# Mutational analysis of a nanobody designed against ClpS

The target is the ATP-dependent Clp protease adapter protein ClpS from Paracoccaceae: MSEKVVLLPKTATRSAPARPALHRVLLVNDDFTPRDFVVTVLGAVFRMGPERARGVMLTAHRRGCCVVAVFTREVAETKAGQATAMGTRAGYPLRFTTEPEC

The starting binder is a 114-residue nanobody: QVQLVETGGGLVQPGGSLRLSCTASGFTISSDFSTWYRQAPGKQRELVAVIHSDDNSTNYTDSVRGRFTISRDNTKNMVYLQMNSLKPEDTAVYYCNVPNSDSWGQGTQVTVSS

Backbone model:
């Protein structure tokens, strides 16, 4: 059950595993993609609830982009590509990009 | 290349119902989710409904929520859209799509005449 209690250890250790190479997915603002479409894409690809998705869109509008999620590099690239492709297929300039999580 | 075939459209009166079906021709496709879109004359293509393949969770555009139900038959690699309480505003060509598809099928026409 609880490997956590054991000498969980306040013991400082160098053996902590290397951090996986994580990448952010960013929604890039645009003025042409309808809001309801963006909400539905965020729900489809990132399983984001509609209230959170609206907040992401407001932040992207205000700041130019907004972090949507963090994954390993391969997953982040796949999900950003899927979401961007949904926009392209619908004729919108919707864009998601990735960058390393610093 | 995956080709998608939509069927089940037709002419229906307001308040009526239709069930659309989507099949993939060729290979069994691996996808995280399946979608329905629609396009009315002179309008942009609109995402209507999404279903996830792992847990069957769904999402809908606001204008159809509560009236349309997307579903999936994993054994047949088929996706459905049950459309109830249809309105003239639902008149459009309906298309299904999946993440690894590069093209649209011909779609199926739904006409709701008032």
């Amino acid at each position: 059950m609880s490997e956590k209690v054991v000498l969980l250890p306040k013991t400082a250790t160098r053996s902590a595993p290397a951090r996986p190479a994580l990448h952010r997915v960013l929604l890039v603002n645009d003025d042409f993609t309808p809001r309801d479409f963006v909400v539905t894409v965020l729900g489809a690809v990132f399983r984001m609830g509609p209230e959170r998705a609206r907040g992401v869109m407001l932040t992207a509008h205000r700041r130019g982009c907004c972090v949507v999620a963090v994954f390993t590099r391969e997953v982040a690239e796949t999900k950003a590509g899927q979401a961007t492709a949904m926009g392209t297929r619908a004729g919108y300039p919707l864009r998601f990009t990735t960058e390393p999580e610093c | 290349q995956v080709q998608l075939v939509e069927t089940g459209g037709g002419l229906v009166q307001p308040g009526g119902s239709l069930r659309l079906s989507c099949t993939a021709s060729g290979f069994t496709i691996s996808s995280d989710f399946s979608t329905w879109y629609r396009q009315a004359p002179g309008k942009q293509r609109e995402l209507v409904a999404v279903i996830h393949s792992d847990d069957n969770s769904t999402n809908y555009t606001d204008s159809v929520r509560g009236r349309f139900t997307i579903s999936r038959d994993n054994t047949k690699n088929m996706v459905y859209l049950q459309m109830n309480s249809l309105k003239p505003e639902d008149t459009a060509v309906y298309y299904c799509n999946v993440p690894n598809s590069d093209s649209w099928g011909q779609g199926t026409q739904v006409t709701v005449s008032s």

The site is largely helical. Initially, binder Phe33, Leu47 and Val50 cover a patch formed by target Phe37, Thr40, Ala44, Val45 and Met86. Around it, CDR2 faces target Arg47, while CDR1 and CDR3 reach target Gln82, and CDR3 also meets target Arg89. Numbering is sequential along each chain and follows no antibody scheme.

No design here has been made or assayed; all structures and binding effects are computed. Each step mutates the incumbent, the best design so far, and is compared with it.

## 1. D54N

D54N is predicted to impair binding. In CDR2, Asp54 forms a salt bridge with target Arg47. Asparagine is similar in size but neutral, so lost charge pairing may explain why no reliable pose emerges.

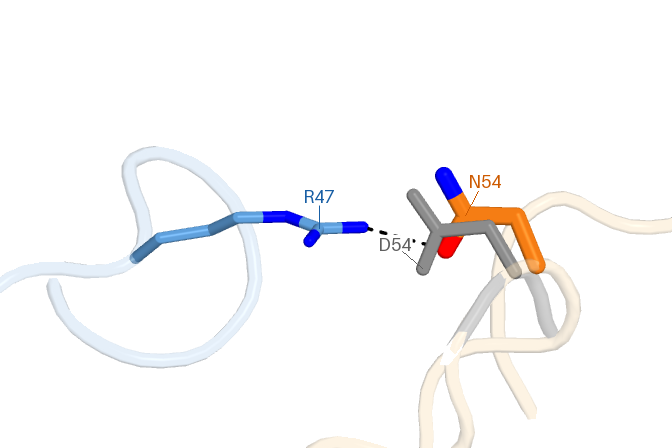
D54N beside target Arg47, with the old side chain gray, the new one orange and target residues blue. Here and below, any dashes link polar atoms that lie close in one sampled model; the discussion ignores those that don't recur across predictions.

## 2. P99G

P99G comes out far behind in the prediction. Pro99 in CDR3 rests against target Gln82. Glycine removes that packing surface and probably loosens the loop, leaving the complex poorly defined.

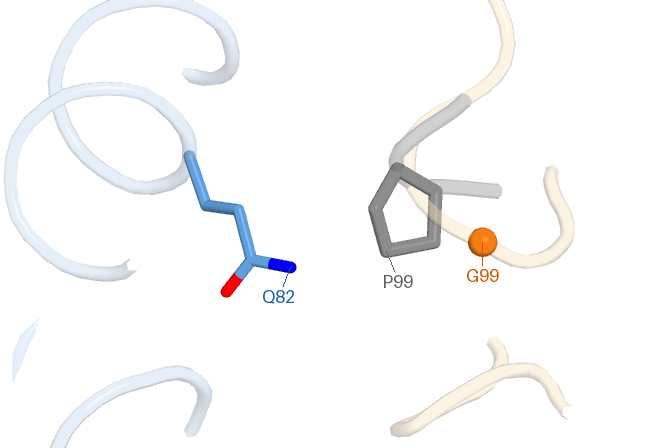
P99G with target Gln82.

## 3. N59E+D102T

With N59E+D102T, predicted binding is greatly reduced. Asn59 in CDR2 only grazes target Val39, Thr40 and Gly43, as Asp102 in CDR3 does target Arg89. Such faint contacts do not explain why the pose becomes uncertain, and neither mutation is isolated.

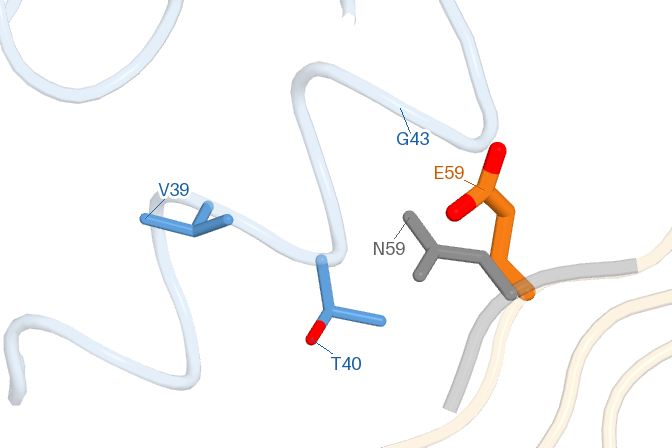
N59E near target Val39, Thr40 and Gly43.

## 4. N97W

N97W is predicted to be harmful. Asn97, at the base of CDR3, lightly brushes target Arg89. An indole may be too bulky here, although no dependable pose is available to show a clash.

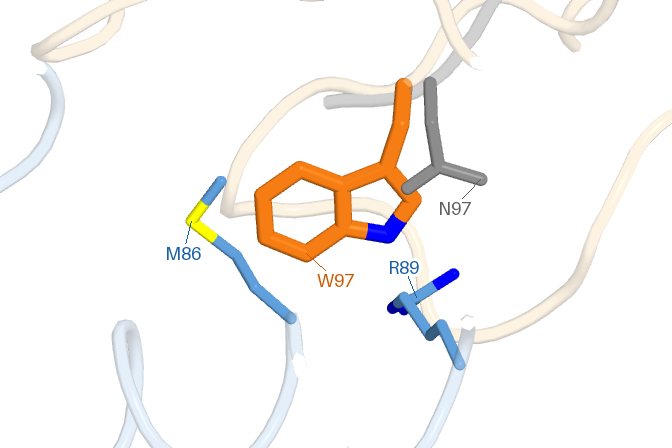
N97W beside target Met86 and Arg89.

## 5. F33L

F33L scores far below the incumbent in predicted binding. Phe33 in CDR1 lies against target Ala44, Val45 and Met86, and the variant has no convincing pose. Leucine is also hydrophobic, which suggests that this patch needs the ring's breadth and shape.

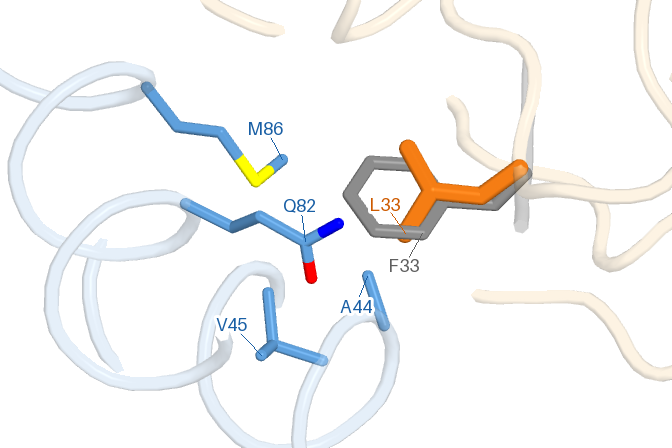
F33L among target Ala44, Val45, Gln82 and Met86.

## 6. D54W+N59L

D54W+N59L leaves predicted binding essentially unchanged, and the incumbent stays. The nanobody adopts a different pose. Trp54 replaces the salt bridge to target Arg47 with packing against target Met48, Arg52 and Ala69, while Leu59 meets target Leu22 and Phe71. The tie therefore says little about whether either residue suits the original arrangement.

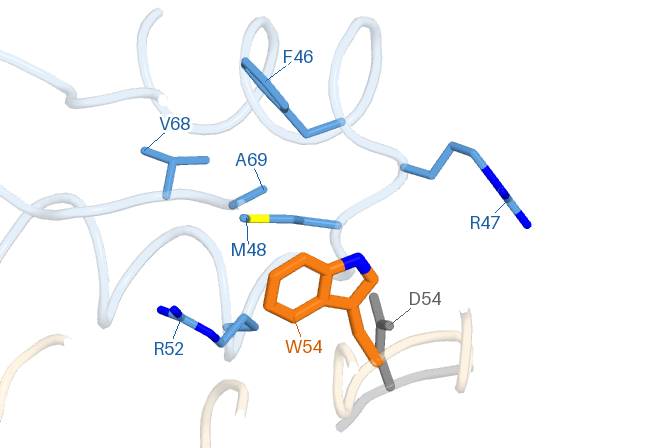
D54W, with the old binder laid onto the new pose, near target Arg47, Met48, Arg52 and Ala69.

## 7. P99V+S101V

P99V+S101V is predicted to improve binding and becomes the incumbent. Val99 keeps proline's contact with target Gln82 and adds target Met86, a natural partner for a small hydrophobic side chain. Val101 retains serine's backbone hydrogen bond to target Arg89.

The surrounding interface also adjusts. Binder Phe33 reaches target Gln82, and framework Tyr37 packs against target Ala90 and hydrogen-bonds to the backbone of target Met86. Binder Leu47 loses that methionine, and binder His52 loses its hydrogen bond to the backbone of target Ala44. Better coverage of the helix is a plausible cause, but the credit belongs to the pair.

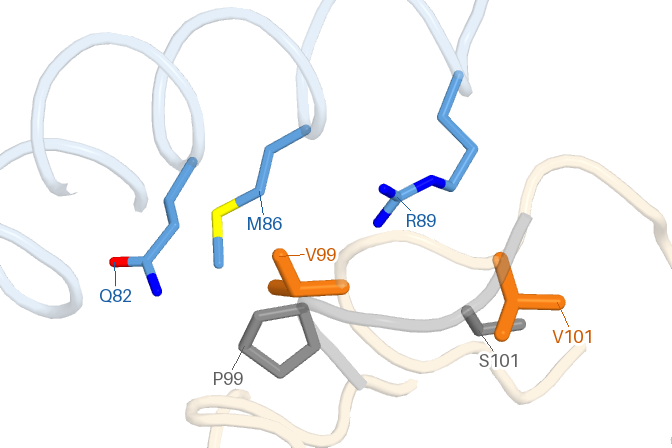
P99V+S101V against target Gln82, Met86 and Arg89.

## 8. H52D

H52D comes out far ahead in the prediction and is carried forward. In the incumbent, His52 of CDR2 hydrogen-bonds to target Arg47; aspartate makes this a salt bridge. Binder Asn59 also gains a hydrogen bond to the backbone of target Thr40. A short carboxylate probably complements the positive guanidinium better than a mostly neutral imidazole does.

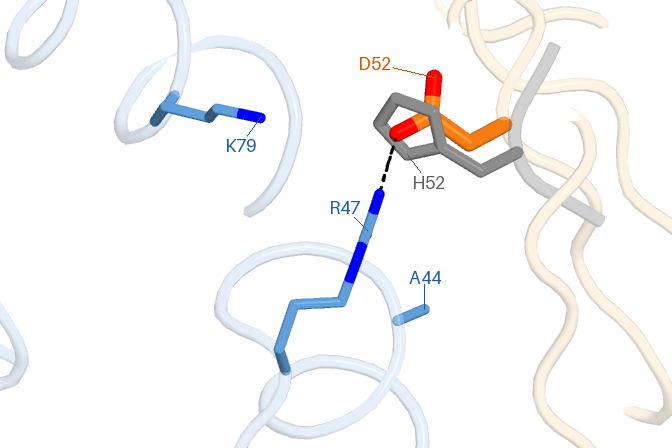
H52D with target Ala44, Arg47 and Lys79.

## 9. S57Y+N100G

Predicted binding is improved by S57Y+N100G, which becomes the incumbent. In CDR2, Ser57's hydrogen bond to target Arg47 gives way to packing by tyrosine, whose ring suits arginine's flat, charged end. In CDR3, Asn100 only skims target Arg89, and glycine makes no persistent contact. Binder Asn97 now packs against that arginine, while binder Val99 loses a backbone hydrogen bond to it. The gain could reflect the ring, a loop adjustment, or both.

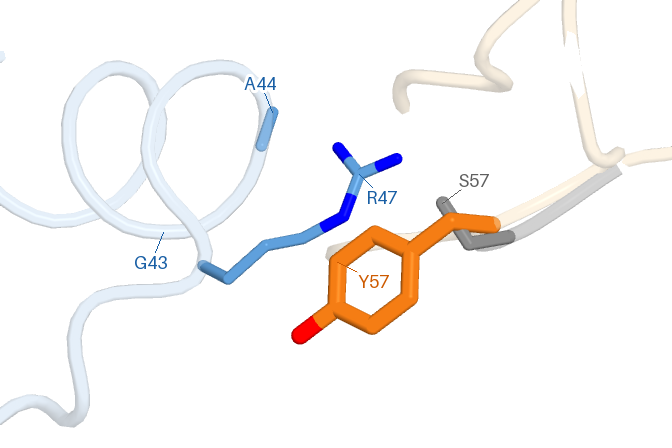
S57Y beside target Gly43, Ala44 and Arg47.

## 10. D32L+V99I

D32L+V99I is predicted to be very harmful. Asp32 in CDR1 both packs against and hydrogen-bonds to target Gln82, and a leucine side chain cannot make that bond. Isoleucine also adds bulk where binder Val99 meets target Gln82 and Met86. Either change might account for the lack of a settled pose.

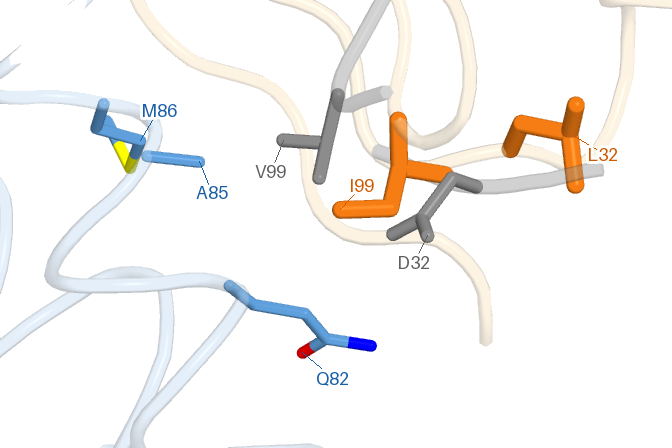
D32L+V99I near target Gln82, Ala85 and Met86.

## 11. Y57H+N97L

Y57H+N97L comes out behind in the prediction. His57 preserves tyrosine's packing on target Arg47 and adds a hydrogen bond, while Leu97, like asparagine, lies against target Arg89. Binder Asp32 stops packing against target Gln82. These modest changes do not clearly explain the decline, but an extra hydrogen bond evidently guarantees no gain.

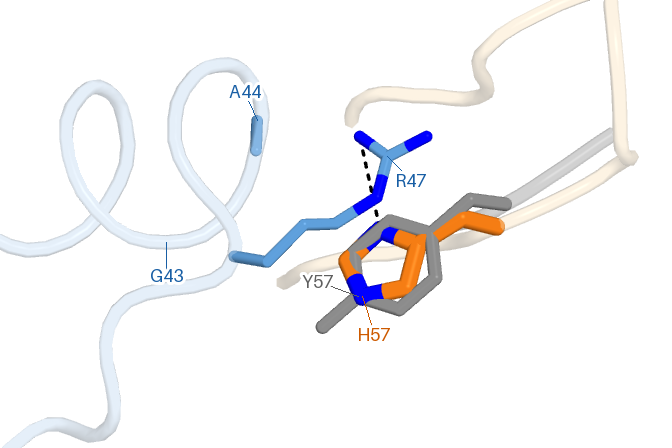
Y57H beside target Gly43, Ala44 and Arg47.

## 12. V50Y+D52T

Predicted binding is sharply reduced by V50Y+D52T, and no trustworthy pose remains. Val50 in CDR2 sits against target Ala44, where tyrosine may not fit. Threonine, meanwhile, cannot reproduce binder Asp52's salt bridge to target Arg47. Crowding and charge loss cannot be separated here.

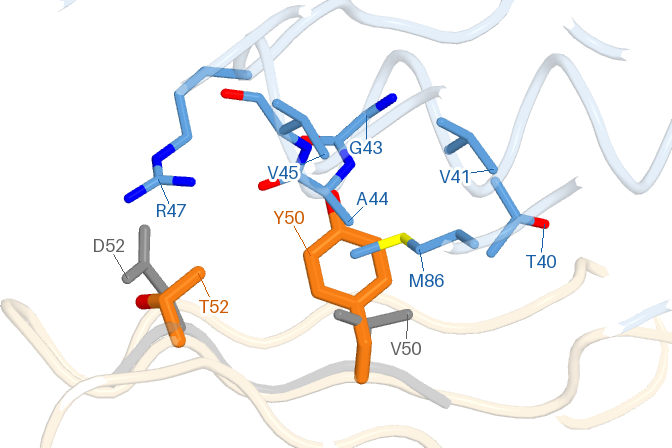
V50Y+D52T, laid onto the earlier design's pose, near target Thr40, Ala44, Val45, Arg47 and Met86.

## 13. D32Q+V99W

D32Q+V99W is predicted to impair binding severely. Glutamine could still hydrogen-bond to target Gln82, but it is longer than binder Asp32 and uncharged. Tryptophan is much larger than binder Val99 and may crowd target Gln82 and Met86. As in step 10, enlarging both residues leaves the pose unresolved.

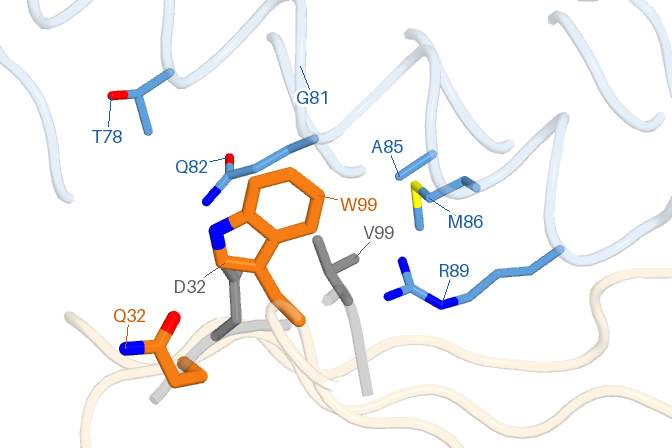
D32Q+V99W near target Gln82, Ala85, Met86 and Arg89.

## 14. F33I+D102Y

F33I+D102Y falls far behind in the prediction, with no credible pose. Binder Phe33 spans target Ala44, Val45, Gln82 and Met86, a reach isoleucine probably lacks. Binder Asp102 by now forms a salt bridge and a backbone hydrogen bond with target Arg89, and tyrosine removes the charge. Both losses could contribute.

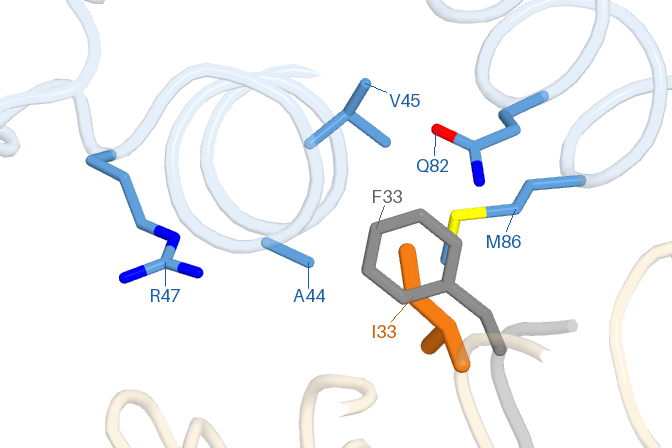
F33I among target Ala44, Val45, Gln82 and Met86.

## 15. N59L

N59L alone is predicted to be strongly harmful. Binder Asn59 hydrogen-bonds to the backbone of target Thr40 and fits against target Gly43 and Ala44. Leucine has comparable size but no amide, so the uncertain pose suggests a need for polar contact here. Its apparent tolerance in step 6 involved a second mutation and another pose.

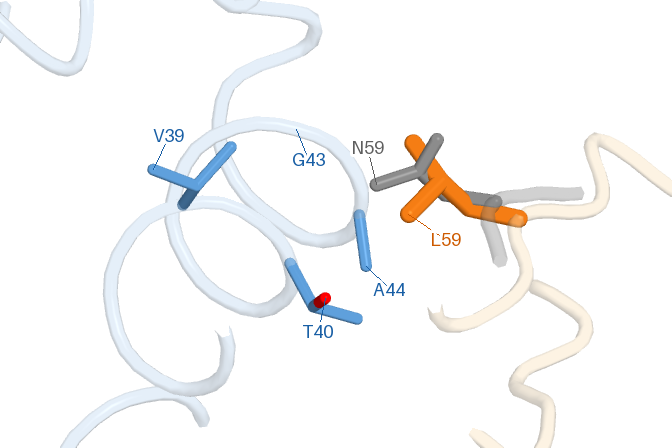
N59L near target Val39, Thr40, Gly43 and Ala44.

## 16. D52W+D102Y

D52W+D102Y scores far below the incumbent in predicted binding and yields no reliable complex. Binder Asp52 pairs with target Arg47, and binder Asp102 with target Arg89. Two bulky, neutral rings replace these carboxylates, probably weakening both edges of the interface at once.

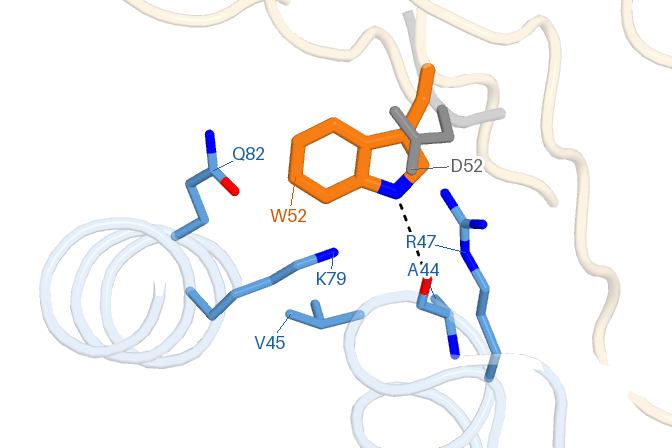
D52W near target Ala44, Val45, Arg47, Lys79 and Gln82.

## 17. F33I+Y57S

F33I+Y57S is predicted to impair binding. Of phenylalanine's partners, Ile33 keeps only target Gln82, while Ser57 trades ring packing on target Arg47 for a hydrogen bond. Binder Leu47 and Val50 gain contact with target Met86, but binder Val99 loses it, and binder Asp32 no longer packs against target Gln82. This rearrangement apparently cannot compensate for two missing rings. The milder decline than in step 14 hints that D102Y contributed there, although the variants also differ at position 57.

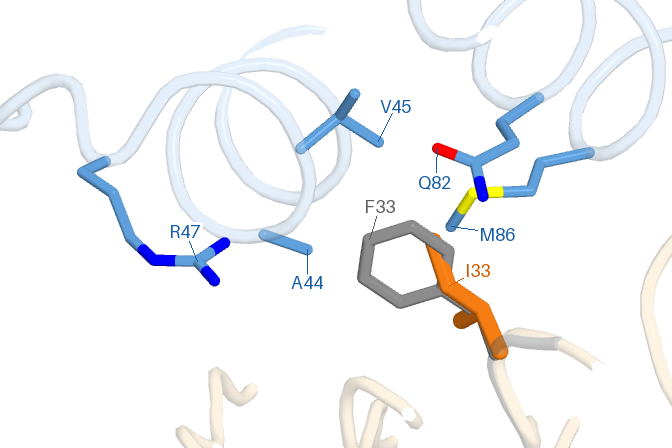
F33I with target Ala44, Val45, Arg47, Gln82 and Met86.

## 18. D32Y+D102R

With D32Y+D102R, predicted binding is greatly reduced and the pose is indeterminate. Tyrosine places a large ring where binder Asp32 hydrogen-bonds to target Gln82. Arginine reverses the charge of binder Asp102, plausibly turning attraction to target Arg89 into repulsion. Their separate effects are unknown.

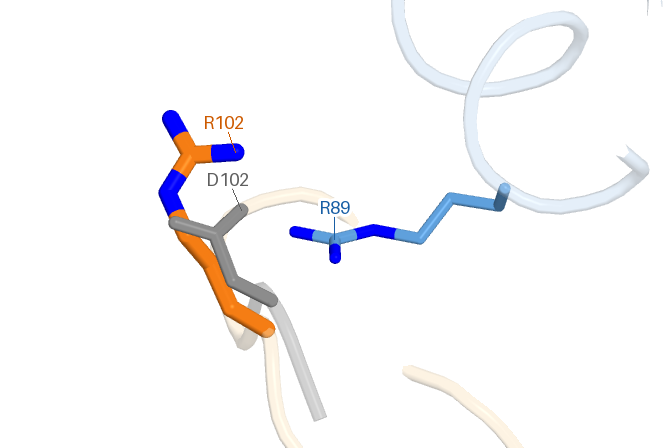
D102R opposite target Arg89.

## The resulting design and the demands of the site

The best design is the incumbent from step 9, carrying H52D+S57Y+P99V+N100G+S101V: QVQLVETGGGLVQPGGSLRLSCTASGFTISSDFSTWYRQAPGKQRELVAVIDSDDNYTNYTDSVRGRFTISRDNTKNMVYLQMNSLKPEDTAVYYCNVVGVDSWGQGTQVTVSS

It comes out far ahead of the start in predicted binding, and its interface is modelled with confidence.

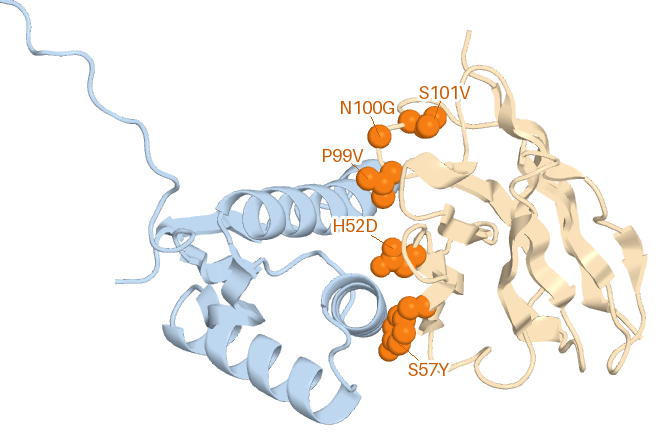
The whole final complex, with the target pale blue, the binder pale orange and side chains that differ from the start as orange spheres.

The predictions favor a closely fitted hydrophobic center: phenylalanine at binder position 33 over target Ala44, Val45 and Met86, with compact valines at binder positions 50 and 99. Framework Tyr37, Leu47 and Trp104 extend this surface, though none is varied here.

At the edges, they favor acidic partners for two target arginines. Arg47 pairs with binder Asp52 and Asp55 and is flanked by binder Tyr57, while Arg89 pairs with binder Asp102. Short polar side chains complete the fit, with binder Asn59 bonding to the backbone of target Thr40 and binder Asp32 to target Gln82.

The predictions disfavor aliphatic replacements for binder Phe33, leucine at position 59 in this pose, and tryptophan at 97 or glycine at 99 in the starting design. Enlarging binder residues 32, 50 or 99, or removing the charge at 52 or 102, also appears best avoided, although that evidence comes from paired mutations.